Engineer: The target is a dinitrogenase iron-molybdenum cofactor biosynthesis domain-containing protein from Shuttleworthia.

Target sequence: MPDRRIPMGLNYVAVTYDAGKPIPRFEKASYFNIYYVKAGKYSHGQMLSTLDIPADQLVDQLTAMRIKRVIARDFAPKSMALLRKAGIEFYGFSGGTDAAIAAYTRGELSPL

Starting minibinder: SSSELERIKRKLRRQYLRTRRRQRREFRRTERAAPPGKKAEAREFYRELAEAALELFEGQVRFYARLLRKRQ

Co-folded model of the target and the binder:
């Protein structure tokens, strides 16, 4: 399998977000922060609200927006199964949003 | 409902426009600071970000249209 730590082109990466807290579990996030990543650079796009979205539709939300990569504190087994089925790579991280996307962009995270 | 979707679209459009204004400010700073040989790279990157922001906005509209239809 090719190494996917550093994306070749522009990629959309979702990072779970709760204001004033470390990045939350995938299923408990209030928002996804969307980042655009290319060749070692990133820029914040916008937030997507998850407040009114059932947990079992979060993967469909990411798919509808062509997001192929997500970072969260951790993931429940059912969410991992759905993400794999959708072809979405997922990564665990402990820390803040800026640290998570910076580590991803530097190729320091491996998919789960 | 149709009126709820239109309200969501307006909210999403305002969010999209805020994102674009921020991207334009970042672009101006980045291009100004870049060496002459790197200015074209900055222009291409921010052009791609503009396209991505539009795609994300359109995807959000499609998702909410589908979500609201499922709740009918």

Analyst: All structures and outcomes here are computed, not measured, so real binding may differ.

Engineer: What does Ala52→Lys do in the binder's second helix?

Analyst: It is predicted to leave binding about the same. Like alanine, lysine rests against the target's Tyr12 and Tyr36, and its backbone adds a hydrogen bond to Tyr12. Its flexible chain may bend around the rings. The starting design remains the baseline.

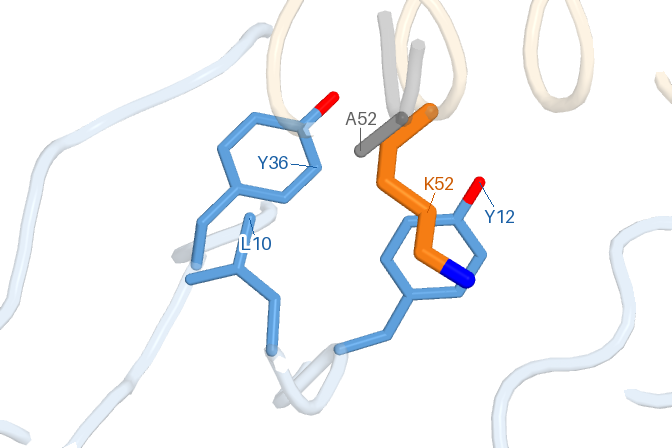
Ala52→Lys beside target Leu10, Tyr12 and Tyr36, with the old side chain gray, the new one orange and target residues blue. In every panel, a dashed line is a polar contact in that particular model; the text counts only contacts that most of the models share.

Engineer: And Glu41→Asp, earlier in that helix?

Analyst: Predicted binding hardly moves. The shorter acid loses the salt bridge to target Lys41, suggesting that this pairing is dispensable. Glutamate stays.

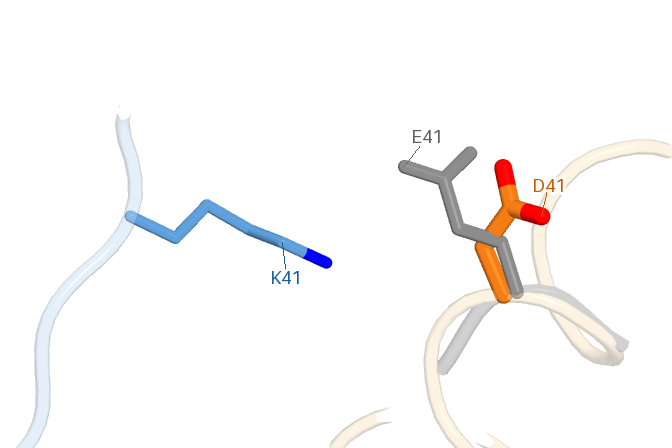
Glu41→Asp with target Lys41.

Engineer: What about Arg22→Met in the first helix?

Analyst: No real change in binding is expected. Arginine hydrogen-bonds to the target's backbone at His44 and Gly45, whereas methionine only grazes His44. The baseline holds.

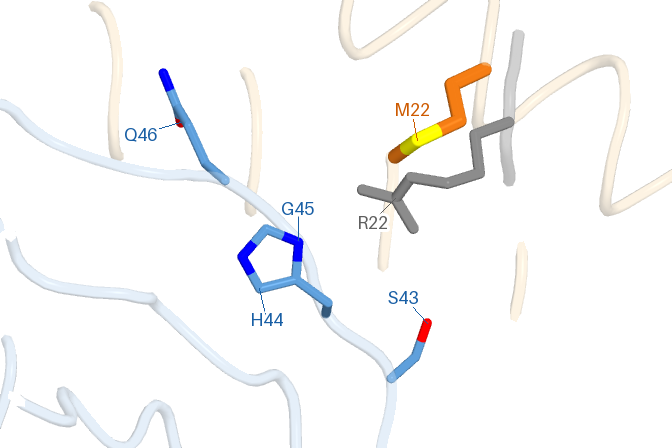
Arg22→Met near target Ser43, His44, Gly45 and Gln46.

Engineer: Suppose Leu49→Glu and Leu67→Met come together, both in the second helix.

Analyst: Modelled binding stays level. Leu49 lies against target Tyr36 and Ser43; glutamate gives up the ring but hydrogen-bonds to the serine, possibly an even trade. Position 67 only skims target Ile53 and Gln57 with either side chain. Neither swap is kept.

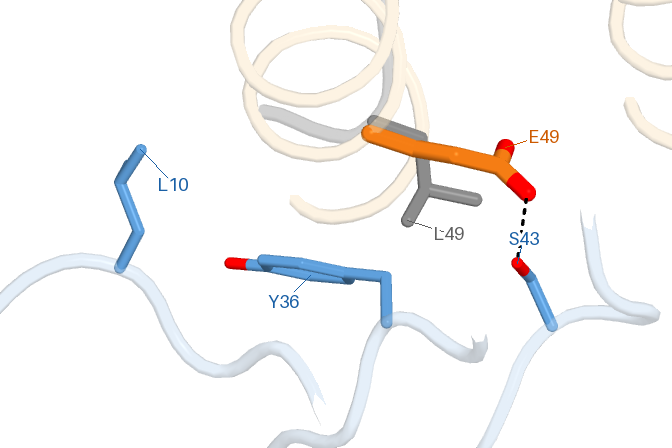
Leu49→Glu among target Leu10, Tyr36 and Ser43.

Engineer: How does Arg22→Asp fare?

Analyst: It is predicted to make little difference, and is set aside. Aspartate reverses the charge and cannot donate arginine's hydrogen bonds to the target backbone, yet they seem not to be missed.

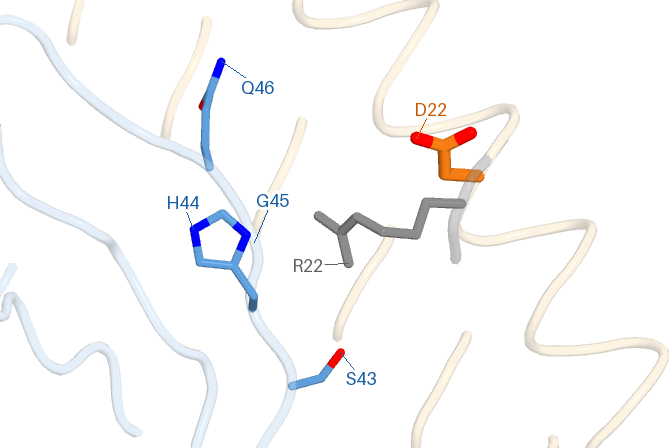
Arg22→Asp alongside target Ser43, His44, Gly45 and Gln46.

Engineer: And Gln15→Asp, also in the first helix?

Analyst: Computed binding is essentially unchanged. Glutamine touches target Gln46 and hydrogen-bonds to the backbone of Met47, while aspartate holds neither. Those links apparently contribute little, though Gln15 remains.

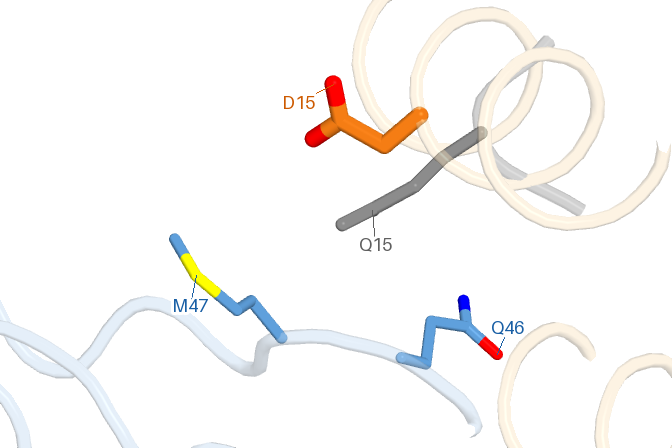
Gln15→Asp with target Gln46 and Met47.

Engineer: What happens with Arg22→Leu?

Analyst: Binding is expected to stay much as it is, and so does the baseline. Leucine makes no lasting contact with the target. With methionine, aspartate and leucine all tolerated, this position looks permissive.

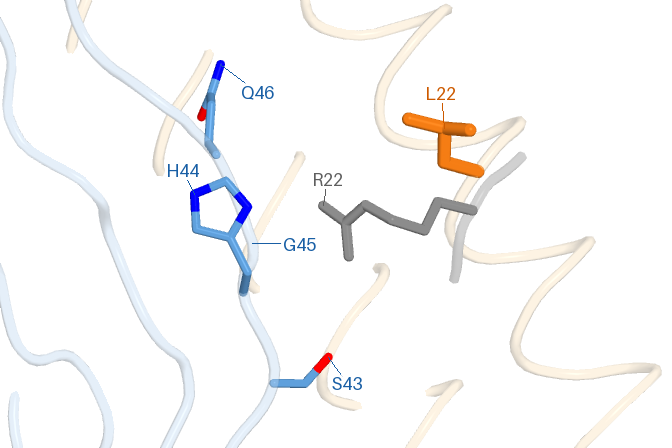
Arg22→Leu facing target Ser43, His44, Gly45 and Gln46.

Engineer: The next step combines Glu26→Val in the first helix with Phe63→Val in the second.

Analyst: That is predicted to weaken binding, so both are dropped. The phenylalanine ring spans target Ile53, Asp60, Gln61, Ala64 and Met65, but the smaller valine reaches only Gln61 and Met65. Position 26 loses a faint touch on target Ser43. Lost ring coverage is the likelier cause, though the pair cannot be separated.

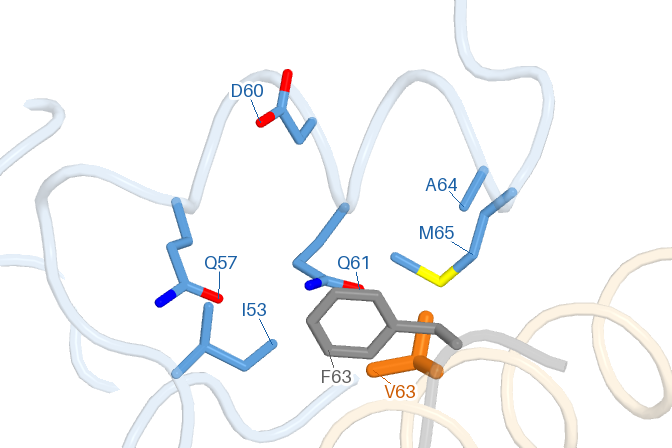
Phe63→Val amid target Ile53, Gln57, Asp60, Gln61, Ala64 and Met65.

Engineer: What does Leu49→Ile do?

Analyst: It is predicted to strengthen binding greatly, and becomes the baseline. The side chain stays against target Tyr36 and exchanges Ser43 for Leu10. The binder's Phe45 and Glu48 also meet Leu10, and Phe45 gains target Tyr42. Isoleucine branches closer to the backbone, which may seat it better on this nonpolar patch. Leu10 contacts also appear in neutral steps, so reaching it is not the whole explanation.

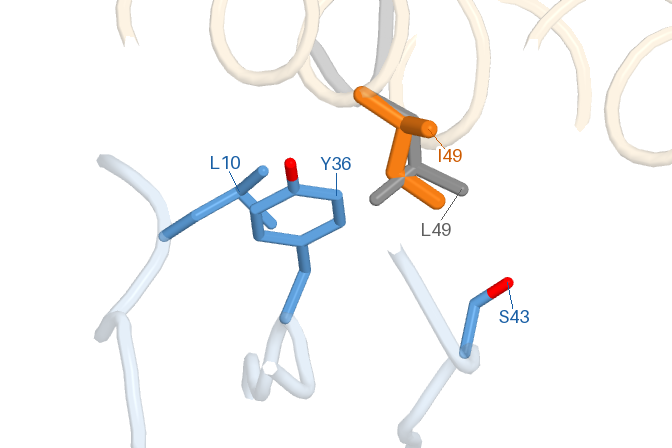
Leu49→Ile beside target Leu10, Tyr36 and Ser43.

Engineer: On that baseline, what about Glu26→Leu with Tyr46→His, in the second helix?

Analyst: Weaker binding is predicted, and neither is retained. Glu26 now hydrogen-bonds to target Ser43, which leucine's side chain cannot do, and histidine loses tyrosine's light touch on the same serine. The binder's Thr19 and Arg22 also lose contacts with target Gly45 and His44, respectively. Either swap could be loosening this edge.

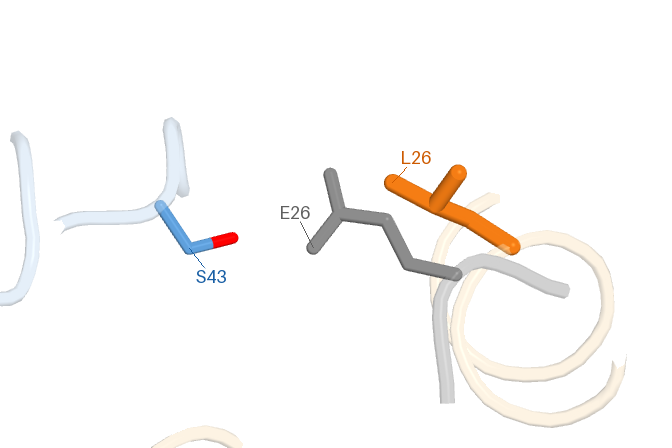
Glu26→Leu with target Ser43.

Engineer: And Ala52→Val?

Analyst: The prediction is that it weakens binding sharply, so alanine stays. Valine keeps target Tyr12 and Tyr36 and adds Leu10, but the binder's Phe45 leaves target Lys41 and Tyr42, and Glu4 comes near the like-charged target Asp52. Since lysine is tolerated, albeit on the earlier baseline, size alone seems an unlikely cause. Branching beside the backbone may wedge the helix out of position.

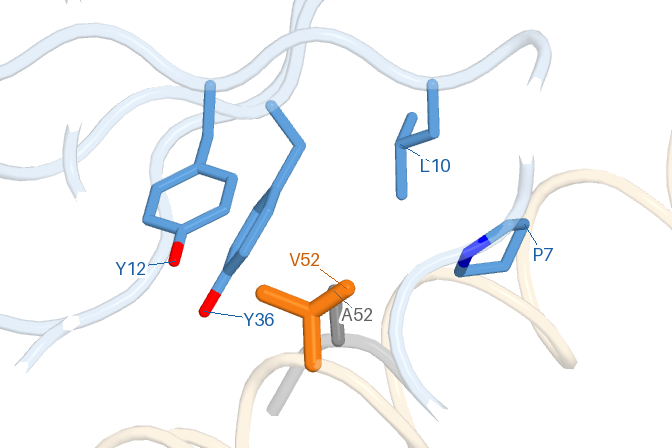
Ala52→Val among target Pro7, Leu10, Tyr12 and Tyr36.

Engineer: What if Glu26→Leu is paired with Phe45→Tyr in the second helix?

Analyst: Together they are predicted to weaken binding severely, and are discarded. Glu26's bond to target Ser43 disappears. Tyrosine hydrogen-bonds to that serine, keeps target Lys38 and gains Tyr36, but abandons Leu10, Lys41 and Tyr42. The binder's Ile49 loses Leu10 too. The added hydroxyl may pull the ring from its seat, although neither swap appears alone.

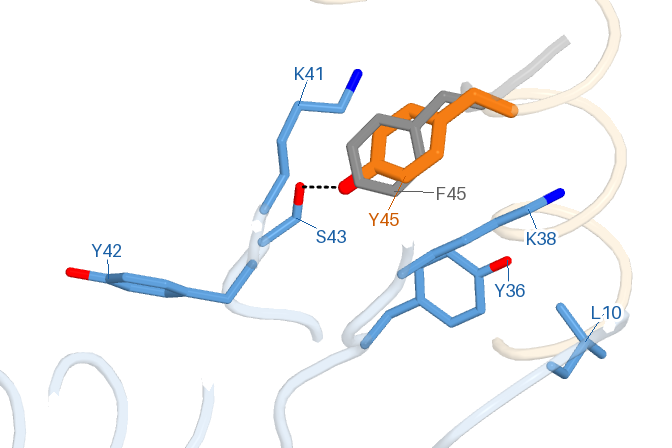
Phe45→Tyr with target Leu10, Tyr36, Lys38, Lys41, Tyr42 and Ser43.

Engineer: How about Ala53→Val, in the middle of the second helix?

Analyst: This swap is predicted to strengthen binding and joins Ile49 in the baseline. Alanine scarcely reaches target Tyr36 and Gln46; valine nestles against both, and its backbone hydrogen-bonds to Gln46. The extra methyl groups probably fill a gap, whereas neighboring position 52 is already in close contact with alanine.

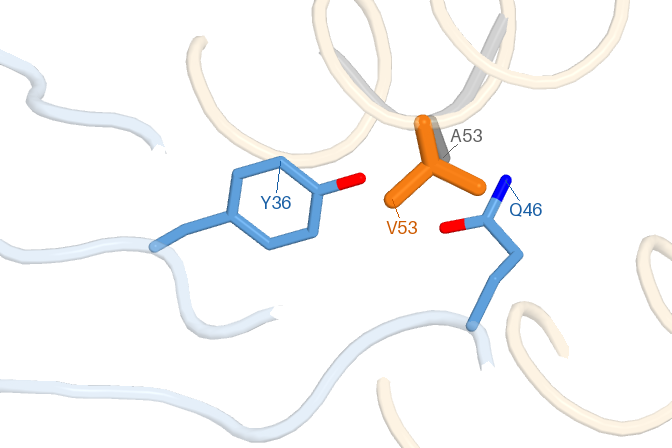
Ala53→Val beside target Tyr36 and Gln46.

Engineer: Now Ala42→Val with Leu67→Arg, both in that helix?

Analyst: Expected binding is about equal, so neither carries forward. Position 42 stays clear of the target. Arginine improves on leucine's glancing contact, leaning on target Ile53 and hydrogen-bonding to Gln57 and the Asp52 backbone. Meanwhile the binder's Leu56, Phe63 and Tyr64 lose some packing, which may cancel the gain.

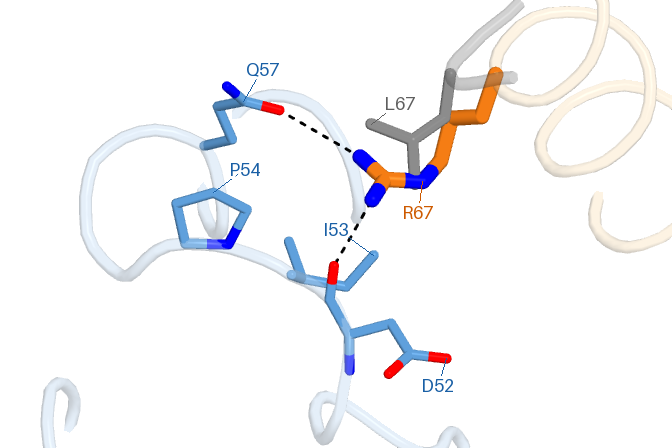
Leu67→Arg near target Asp52, Ile53, Pro54 and Gln57.

Engineer: What about Leu56→Thr with Gly59→Lys, a helical turn apart?

Analyst: The pair is predicted to strengthen binding, and both enter the baseline. Leucine contacts target Ile34, Gln46 and Met65; threonine keeps only Gln46, but its hydroxyl hydrogen-bonds to Tyr36. Lysine lies along Met65, which glycine hardly reaches, and generally favors a helix more than glycine does. The swaps may complement each other, so neither gets sole credit.

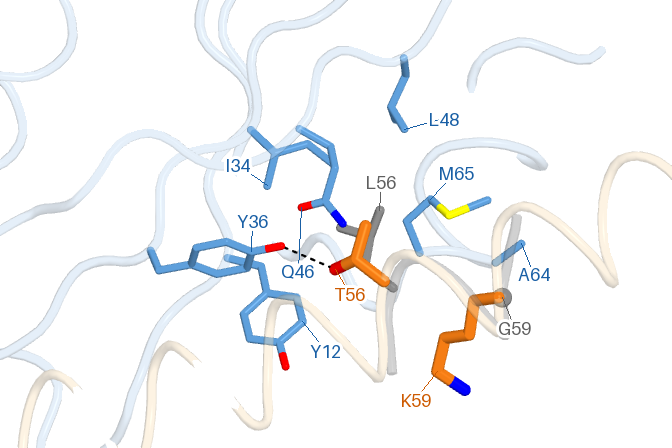
Leu56→Thr and Gly59→Lys with target Tyr12, Ile34, Tyr36, Gln46, Leu48, Ala64 and Met65.

Engineer: And Glu44→Tyr, earlier in the second helix?

Analyst: No appreciable shift in binding is predicted. Both side chains merely brush target Lys38, so the ring seems to find nothing to grip. Glutamate is retained.

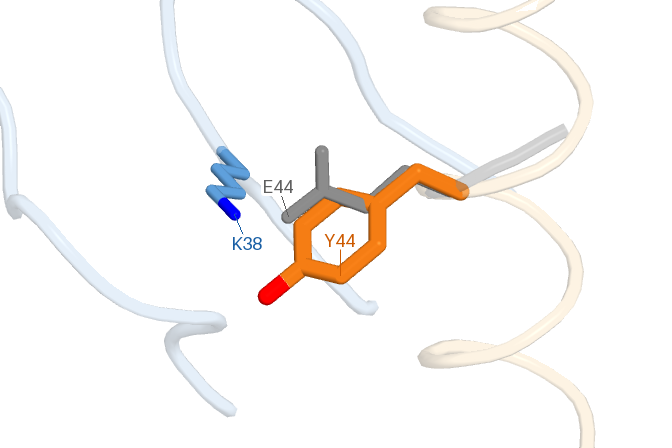
Glu44→Tyr with target Lys38.

Engineer: Which design comes out best overall?

Analyst: The one carrying Leu49→Ile, Ala53→Val, Leu56→Thr and Gly59→Lys. It is predicted to bind far more strongly than the start, with a confidently modelled interface.

Its sequence: SSSELERIKRKLRRQYLRTRRRQRREFRRTERAAPPGKKAEAREFYREIAEAVLETFEKQVRFYARLLRKRQ

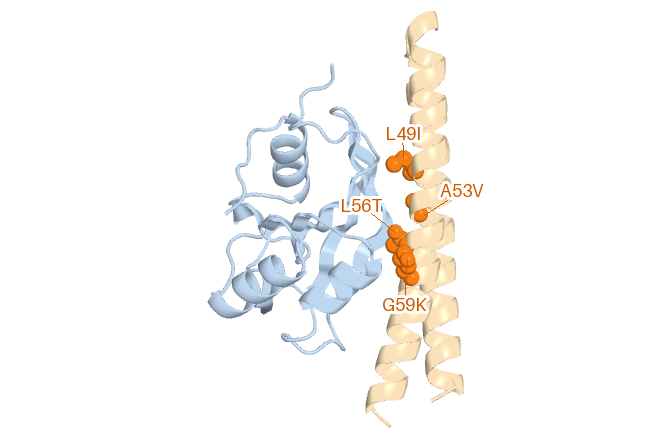
The whole final complex, with the target pale blue, the binder pale orange and side chains that differ from the start as orange spheres.

Engineer: What does this target want from a binder?

Analyst: The predictions favor a second helix fitted closely to the target's strands around Tyr36. The clearest preferences are branched nonpolar side chains at binder positions 49 and 53: isoleucine against target Leu10 and Tyr36, and valine against Tyr36. Alanine suits position 52, where valine is best avoided.

Further along, they favor Thr56 and Lys59 together, offering a hydroxyl to target Tyr36 and a long side chain to Met65. On evidence from paired swaps only, they also favor keeping Phe45 near target Lys38 and Tyr42, Phe63 across Ile53 and Met65, and Glu26 bonded to Ser43. Avoid combinations that put a nonpolar residue at 26 while shrinking the ring at 63, adding a hydroxyl at 45 or replacing Tyr46 with histidine.

Binder positions 15, 22, 41, 44 and 67 look tolerant of the swaps tried. Adding or removing peripheral polar contacts often changes predicted binding little, while the shape of the central side chains matters much more.